Minibinder variants against a Pseudomonas YlbF family regulator

The binder covered a mostly helical surface of a YlbF family regulator from Pseudomonas, running from polar and aromatic residues in the middle of the chain to a largely hydrophobic C-terminal helix and its tail. The 91-residue minibinder met this surface with its third helix, flanked by its other helices, a strand and nearby loops. The structures and effects on binding described here were a prediction model's best guesses, and none was measured.

Target sequence, possibly a single domain of the protein: MDMQALKQTAIELRKQLELYKAKEPAALALYGQMESLISAAERGEIDTEVEARNIPGHRIMDESNLRNYRALSVAYSNFYVELIDGRSSDTLKIIEDIMKKVRP

Starting binder, the first working design: GKSLKEKLKEAIREFIKFAVKSLKDAKENIFKYEQLLKYLLRLFLEKVLGFKPENVNVNVYIEVDEDGIDVEVDVQFLDKGATLPIKVRVN

The two are predicted to dock like this:
């Protein structure tokens, strides 16, 4: 698990949630769901992958206007990918290898 | 021949098919599948198709049934105020 990347994605997600929480009720709700994971990541307390079923916020992201705020949507997605240790997965490595072979 | 828009849709559609088949181990969790596909689509658009990441927003919606997977992708081009919808069925 890349703990520095996880920490930085948590910081960025908190930043985006702070920007929107007063204006968007969905952002405040998402912040409430994610705050404990964000805090734990910022403190370096998450050192093994988190199971996807234990990561909240998908329904809010998919069913609210939040998906249209690019920076927030990207921040959520980046944090999620680091939480599941997704960049080290065999699936991602296979796709990256194939993209290298298909390019000119 | 095909327009630039249709060539772009076709390239994205083919990448979605490839990525969905390669991400089979995520099939049991639709939300994990959506986030991984979003990540891969952002990477594809930036590194392969040459779009600036700040100009593009990607939304992914996946439904799984007994026979396969339906994927809807909206690629928003923020600098142009346009959205390119792509729909893919993978069996």
């Amino acid at each position: 698990m890349d703990m520095q990347a996880l920490k930085q994605t948590a910081i960025e997600l908190r930043k985006q949630l702070e920007l929107y929480k007063a204006k968007e009720p969905a952002a405040l709700a998402l912040y409430g769901q994610m705050e404990s994971l964000i805090s734990a990541a910022e403190r370096g307390e998450i050192d093994t992958e988190v199971e996807a079923r234990n990561i909240p916020g998908h329904r809010i992201m998919d069913e609210s206007n939040l998906r249209n705020y690019r920076a927030l949507s990207v921040a959520y997605s980046n944090f999620y990918v680091e939480l599941i240790d997704g960049r080290s997965s065999d699936t991602l490595k296979i796709i990256e290898d194939i993209m290298k072979k298909v390019r000119p | 021949g095909k327009s630039l828009k249709e060539k772009l849709k076709e390239a994205i559609r083919e990448f979605i098919k490839f990525a969905v088949k390669s991400l089979k181990d995520a099939k049991e969790n639709i939300f994990k599948y959506e986030q991984l596909l979003k990540y891969l689509l952002r990477l594809f658009l930036e590194k392969v198709l040459g779009f600036k990441p700040e100009n593009v927003n990607v939304n992914v919606y996946i439904e799984v049934d007994e026979d396969g997977i339906d994927v809807e992708v909206d690629v928003q081009f923020l600098d142009k105020g346009a959205t390119l919808p792509i729909k893919v069925r993978v069996n």

The first trial made R42I in binder helix 3, where the arginine lay against target V74 and hydrogen-bonded to target N78. The mutation was predicted to destabilize the complex severely. The binder could no longer be placed reliably, suggesting that this partly polar site needed a long, hydrogen-bonding side chain.

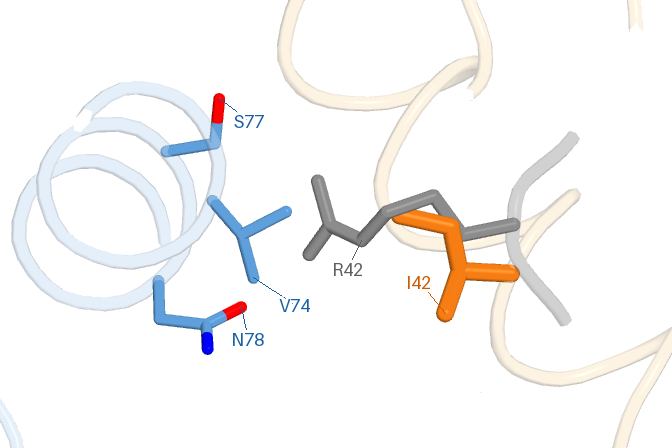
R42I beside target V74, S77 and N78, with the old side chain in gray, the new one in orange and target residues in blue. Each close-up shows one of several predicted models, with close polar atoms joined by dashes; the text goes by what most predictions agree on, which may be fewer bonds.

Next door, L43F enlarged a leucine that touched target M99. Predicted binding was essentially unchanged, and the leucine stayed. The ring also reached that methionine, as did binder F44, so the extra bulk seemed to fit without adding much.

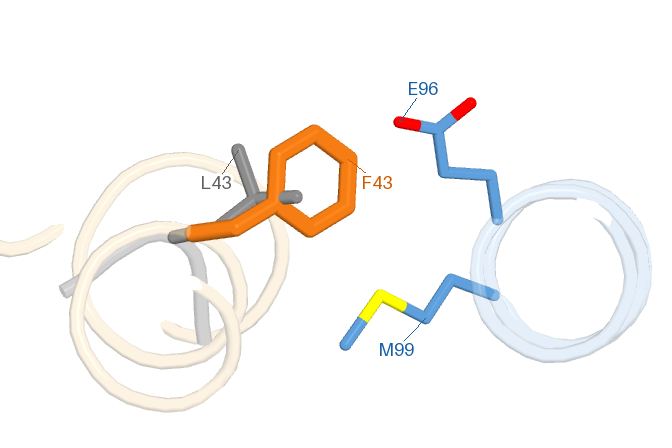
L43F with target E96 and M99.

V56W+N59K altered the binder's first strand, where the V56 backbone hydrogen-bonded to target R70 and N59 rested on target R67. This variant was predicted to bind worse. Tryptophan kept the backbone bond without adding a contact, while lysine traded target R67 for a hydrogen bond to target N68. Unused bulk or a positive charge near the target's arginines could have been responsible.

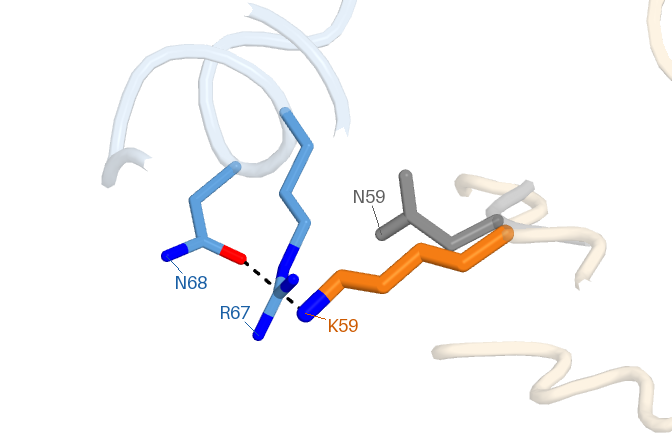
N59K with target R67 and N68.

L40F replaced a helix 3 leucine that sat against target L92 and I95. It was predicted to stabilize the complex and entered the working design. The ring kept both partners and added target T91, while binder E14 and F18 reached target V102 and binder F44 met target M99. The larger side chain probably covered the C-terminal helix more fully.

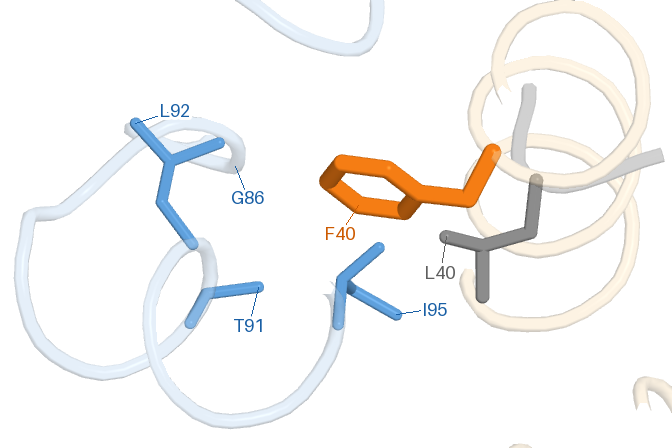
L40F with target G86, T91, L92 and I95.

The next trial was N57D+Q76H. Binder N57 hydrogen-bonded to the backbone of target R67 and leaned on target R70, while binder Q76 only grazed target N68. Predicted binding was sharply reduced. Aspartate stayed against R70 but lost the hydrogen bond, and histidine found no lasting partner. Aspartate cannot donate to a backbone carbonyl, a plausible cause, though neither mutation was tried alone.

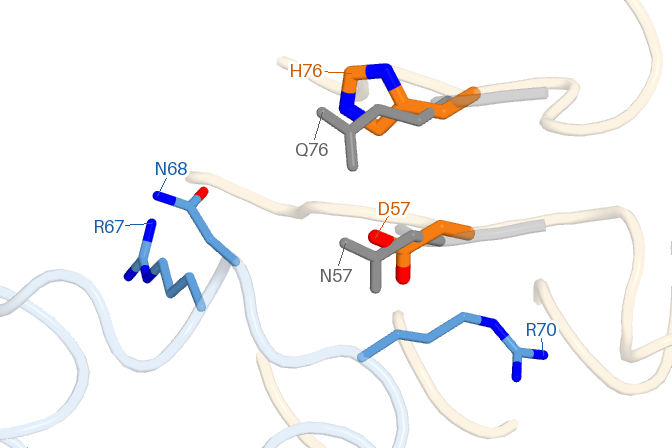
N57D+Q76H with target R67, N68 and R70.

Q35Y+L43V changed a glutamine that hydrogen-bonded to target H58 and S77 and lay against Y76 and Y80, along with the leucine on target M99. The pair was predicted to be harmful. Tyrosine kept the same neighbours without the hydrogen bonds, and valine fell short of M99. Either loss might have mattered.

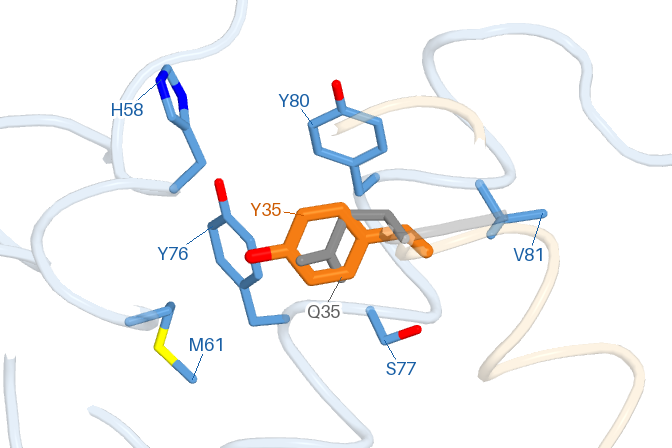
Q35Y among target H58, Y76, S77 and Y80.

Q35R changed only that glutamine, the partner of target H58 and S77. The variant was predicted to bind far worse, and no dependable arrangement of the complex emerged. Arginine may have been too long, or its charge unwelcome, in a site that suited a neutral amide.

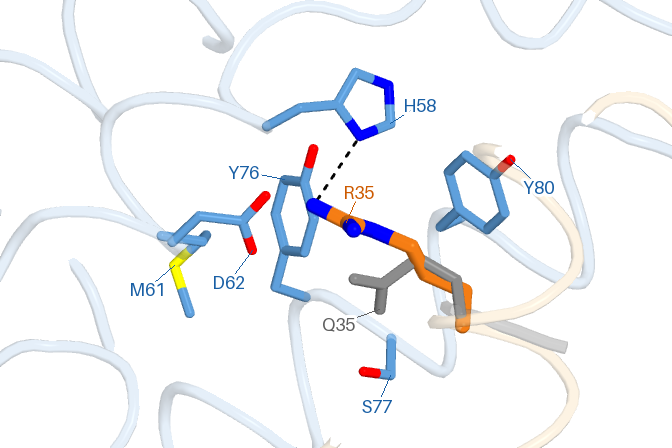
Q35R among target H58, D62, Y76, S77 and Y80.

E34Y removed a glutamate that hydrogen-bonded to target H58 but sat near the like charge of target D62. Predicted binding was reduced. Tyrosine still touched the histidine but made no hydrogen bond, so that bond was perhaps worth more than relief from the repulsion.

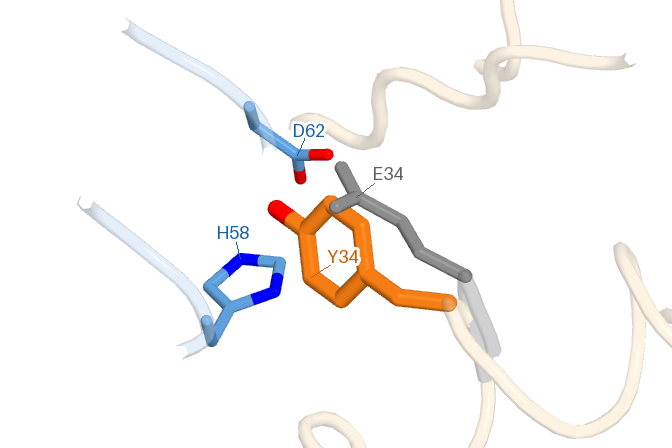
E34Y with target H58 and D62.

F15Q+P53Q replaced a helix 1 phenylalanine resting on target I98 and a loop proline whose backbone bonded to target R70. Together they were predicted to destabilize the complex greatly. The backbone bond survived, but Q15 lay against target T91 and I95 instead, and binder E14 and F18 left target V102. Losing either the hydrophobic ring or the loop's stiffness could have shifted the fit.

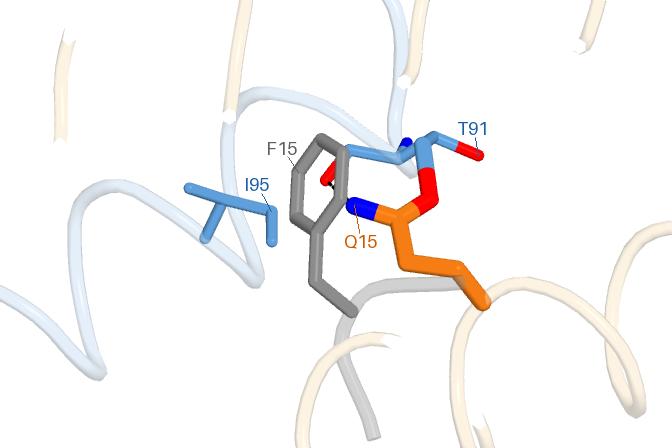
F15Q with target T91 and I95, the old binder superimposed on the new pose.

F31P+F40L put proline in place of a ring touching target H58 and undid the phenylalanine that covered target T91, L92 and I95. The combination was predicted to be harmless, but offered no gain and was not kept. Proline still met H58, while leucine gave up T91. Since phenylalanine had been favored at binder position 40, the proline may have offset its removal.

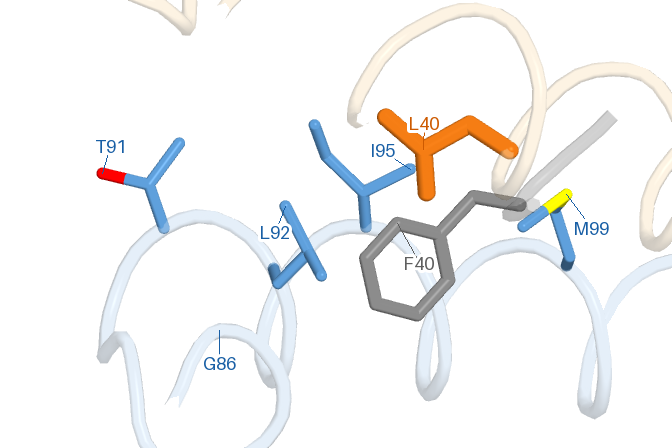
F40L with target T91, L92, I95 and M99.

E54Q neutralized a binder loop glutamate that merely brushed target R70. It was predicted to be very harmful. Glutamine was just as peripheral, while contacts with target M99 and V102 were lost elsewhere. The local contacts did not explain so large an effect, although longer-range attraction to the arginine may have contributed.

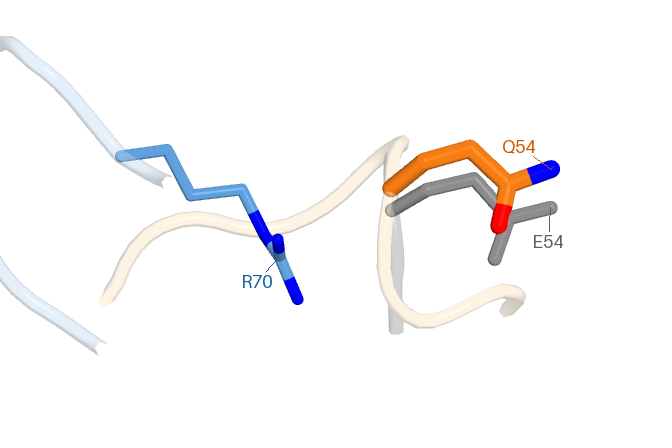
E54Q with target R70.

R42L returned to the arginine that engaged target V74 and N78. This variant was predicted to bind worse. Leucine preserved the contact with V74 but could not hydrogen-bond to N78, supporting the idea that hydrophobic contact alone was insufficient here.

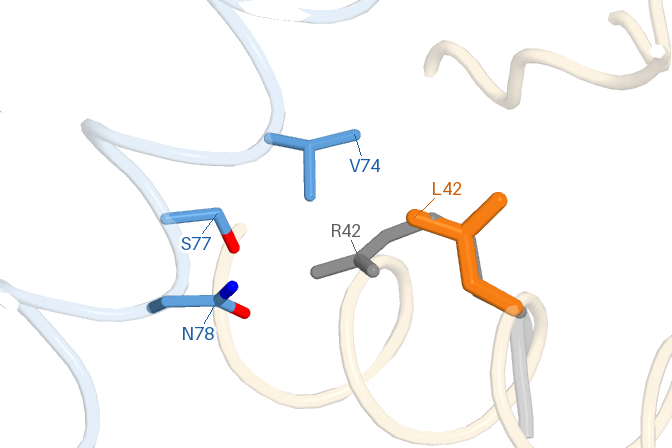
R42L with target V74, S77 and N78.

L78I exchanged a loop leucine lying against target R70 for its isomer. Predicted binding was reduced. Isoleucine touched the same arginine, so the contacts offered no clear reason; branching closer to the backbone may have suited the loop less well.

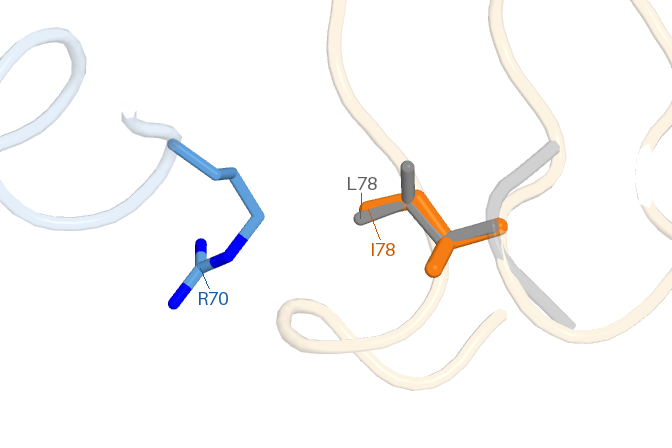
L78I with target R70.

K2R+F44Y changed a lysine with no regular target partner and a helix 3 phenylalanine on target M99 and V102. Predicted binding was improved, and both mutations joined the working design. Tyrosine kept those contacts and added a hydrogen bond to the V102 backbone, while R2 remained off the interface. The new hydroxyl was the likelier contributor, but its effect was not isolated.

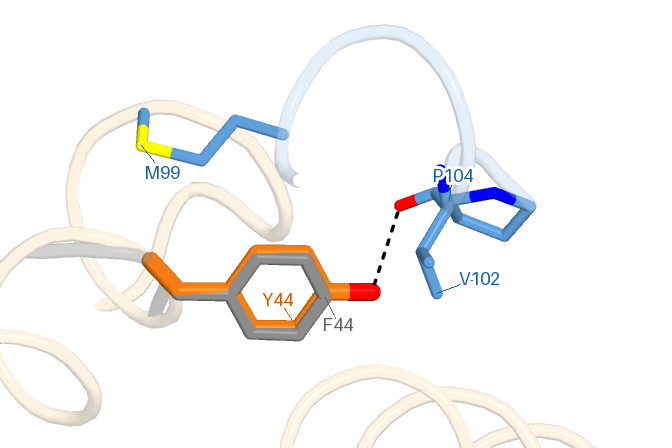
F44Y with target M99, V102 and P104.

F18R introduced a charge where a helix 1 ring touched target I98, K101 and V102. Predicted binding was about the same, and the phenylalanine was retained. Arginine lay along target I94 and I98 and formed a salt bridge with D97, but repulsion from target K101 may have cancelled the benefit.

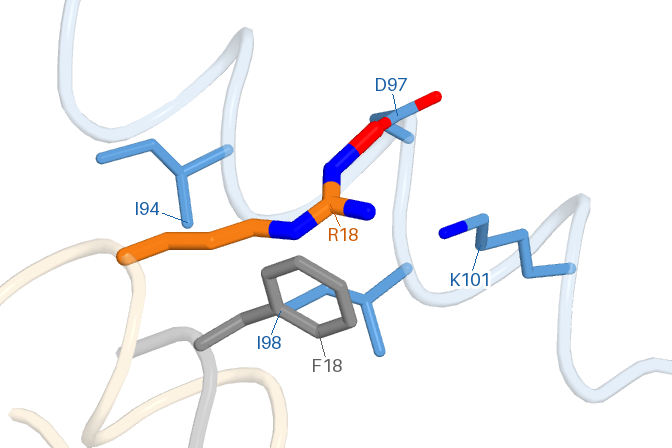
F18R with target I94, D97, I98 and K101, the old binder superimposed on the new pose.

F15P replaced the neighbouring helix 1 ring, which also rested on target I98. It was predicted to destabilize the complex. Proline kept that contact, but binder F18 lost target I98, and both E14 and F18 lost target V102. Proline may have distorted the helix, although the similar losses with F15Q+P53Q suggested that the ring itself helped position it.

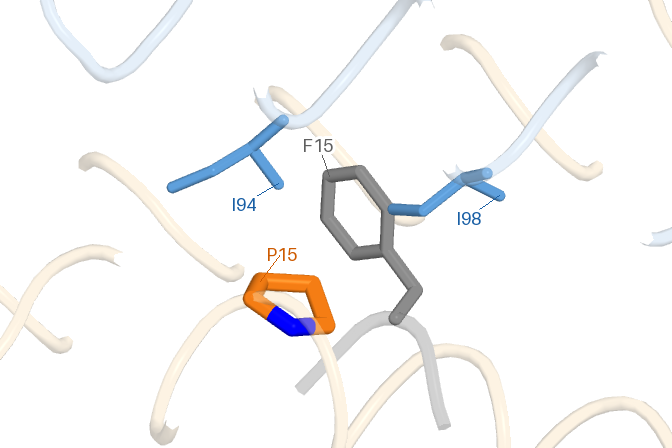
F15P with target I94 and I98, the old binder superimposed on the new pose.

F31P+V56I changed a ring that by then touched target H58, M61, Y76 and Y80, and the valine whose backbone bonded to target R70. The pair was predicted to be helpful and was carried forward. Proline retained only H58 and isoleucine kept the backbone bond, while binder K32 gained a backbone hydrogen bond to target Y80. Proline often suits the start of a helix and may have settled helix 3, though isoleucine's preference for strands could also have helped.

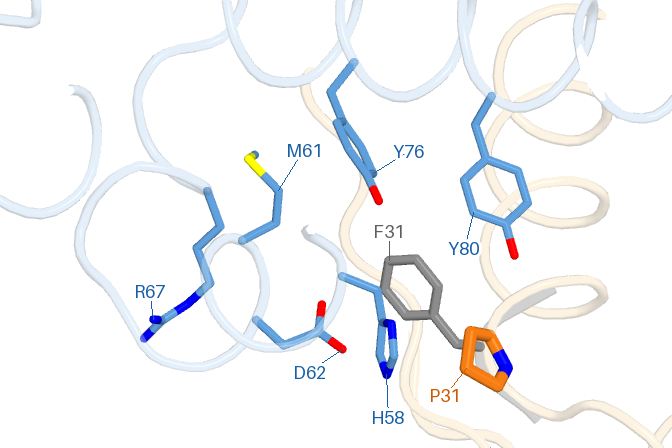
F31P with target H58, M61, Y76 and Y80.

F40I+N57E replaced the ring on target T91, L92 and I95 and the asparagine bonded to the backbone of target R67. The variant was predicted to bind much worse, and its position on the target was uncertain. Reduced hydrophobic coverage and the loss of a hydrogen-bond donor were both plausible causes.

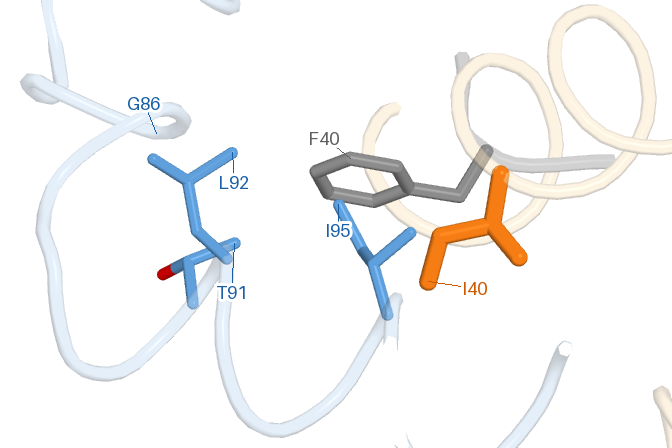
F40I with target G86, T91, L92 and I95.

K7L changed a helix 1 lysine that had no consistent contact with the target. It was predicted to stabilize the complex and was kept. Leucine reached target P104, binder E10 met target V102, and binder E14 moved to target I98 and K101, while binder F18 lost target I98 and V102. The hydrophobic contact with the tail probably helped reseat helix 1.

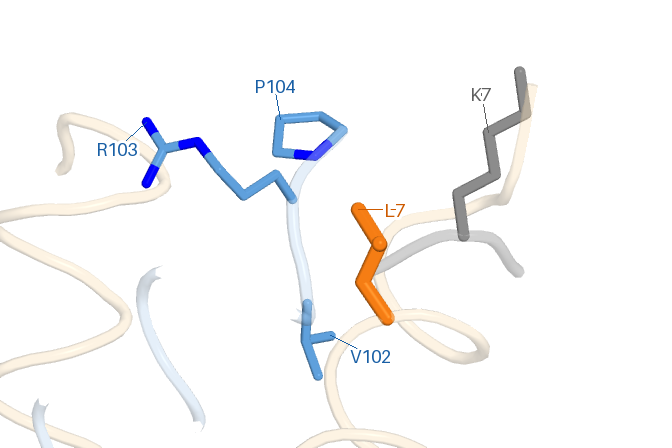
K7L with target V102, R103 and P104, the old binder superimposed on the new pose.

The best design overall carried K2R+K7L+F31P+L40F+F44Y+V56I. It was predicted to bind far better than the start, with a confidently modelled interface.

Final sequence: GRSLKELLKEAIREFIKFAVKSLKDAKENIPKYEQLLKYFLRLYLEKVLGFKPENINVNVYIEVDEDGIDVEVDVQFLDKGATLPIKVRVN

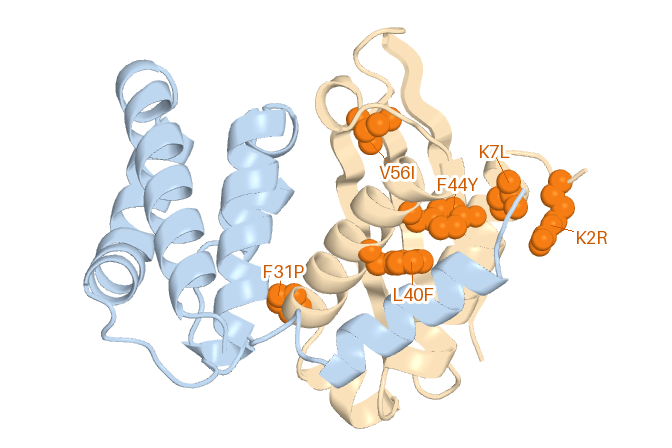
The final complex, with the target in pale blue, the binder in pale orange and side chains that differ from the start as orange spheres.

The predictions favored a binder with hydrophobic side chains along the target's C-terminal helix and tail: F40 on target I95 and I98, F15 on target I98, L7 on target P104, and Y44 both touching and hydrogen-bonding to target V102. On the polar part of the surface they favored well-matched hydrogen bonds, from E34 to target H58, Q35 to target S77, R42 to target S77 and N78, and N57 to the backbone of target R67. Near target R70 they preferred an acid at binder position 54 and leucine at 78. Binder position 31 accepted proline, 18 arginine and 43 phenylalanine.

The predictions argued against aliphatic replacements for binder R42, arginine at 35, tyrosine at 34, proline at 15 and neutralizing E54. Acids at 57 and tyrosine at 35 also looked unfavorable, although they appeared only alongside other mutations. Broadly, the modelled complex gained from fuller hydrophobic coverage of the target's C-terminal end, provided the polar contacts stayed in place.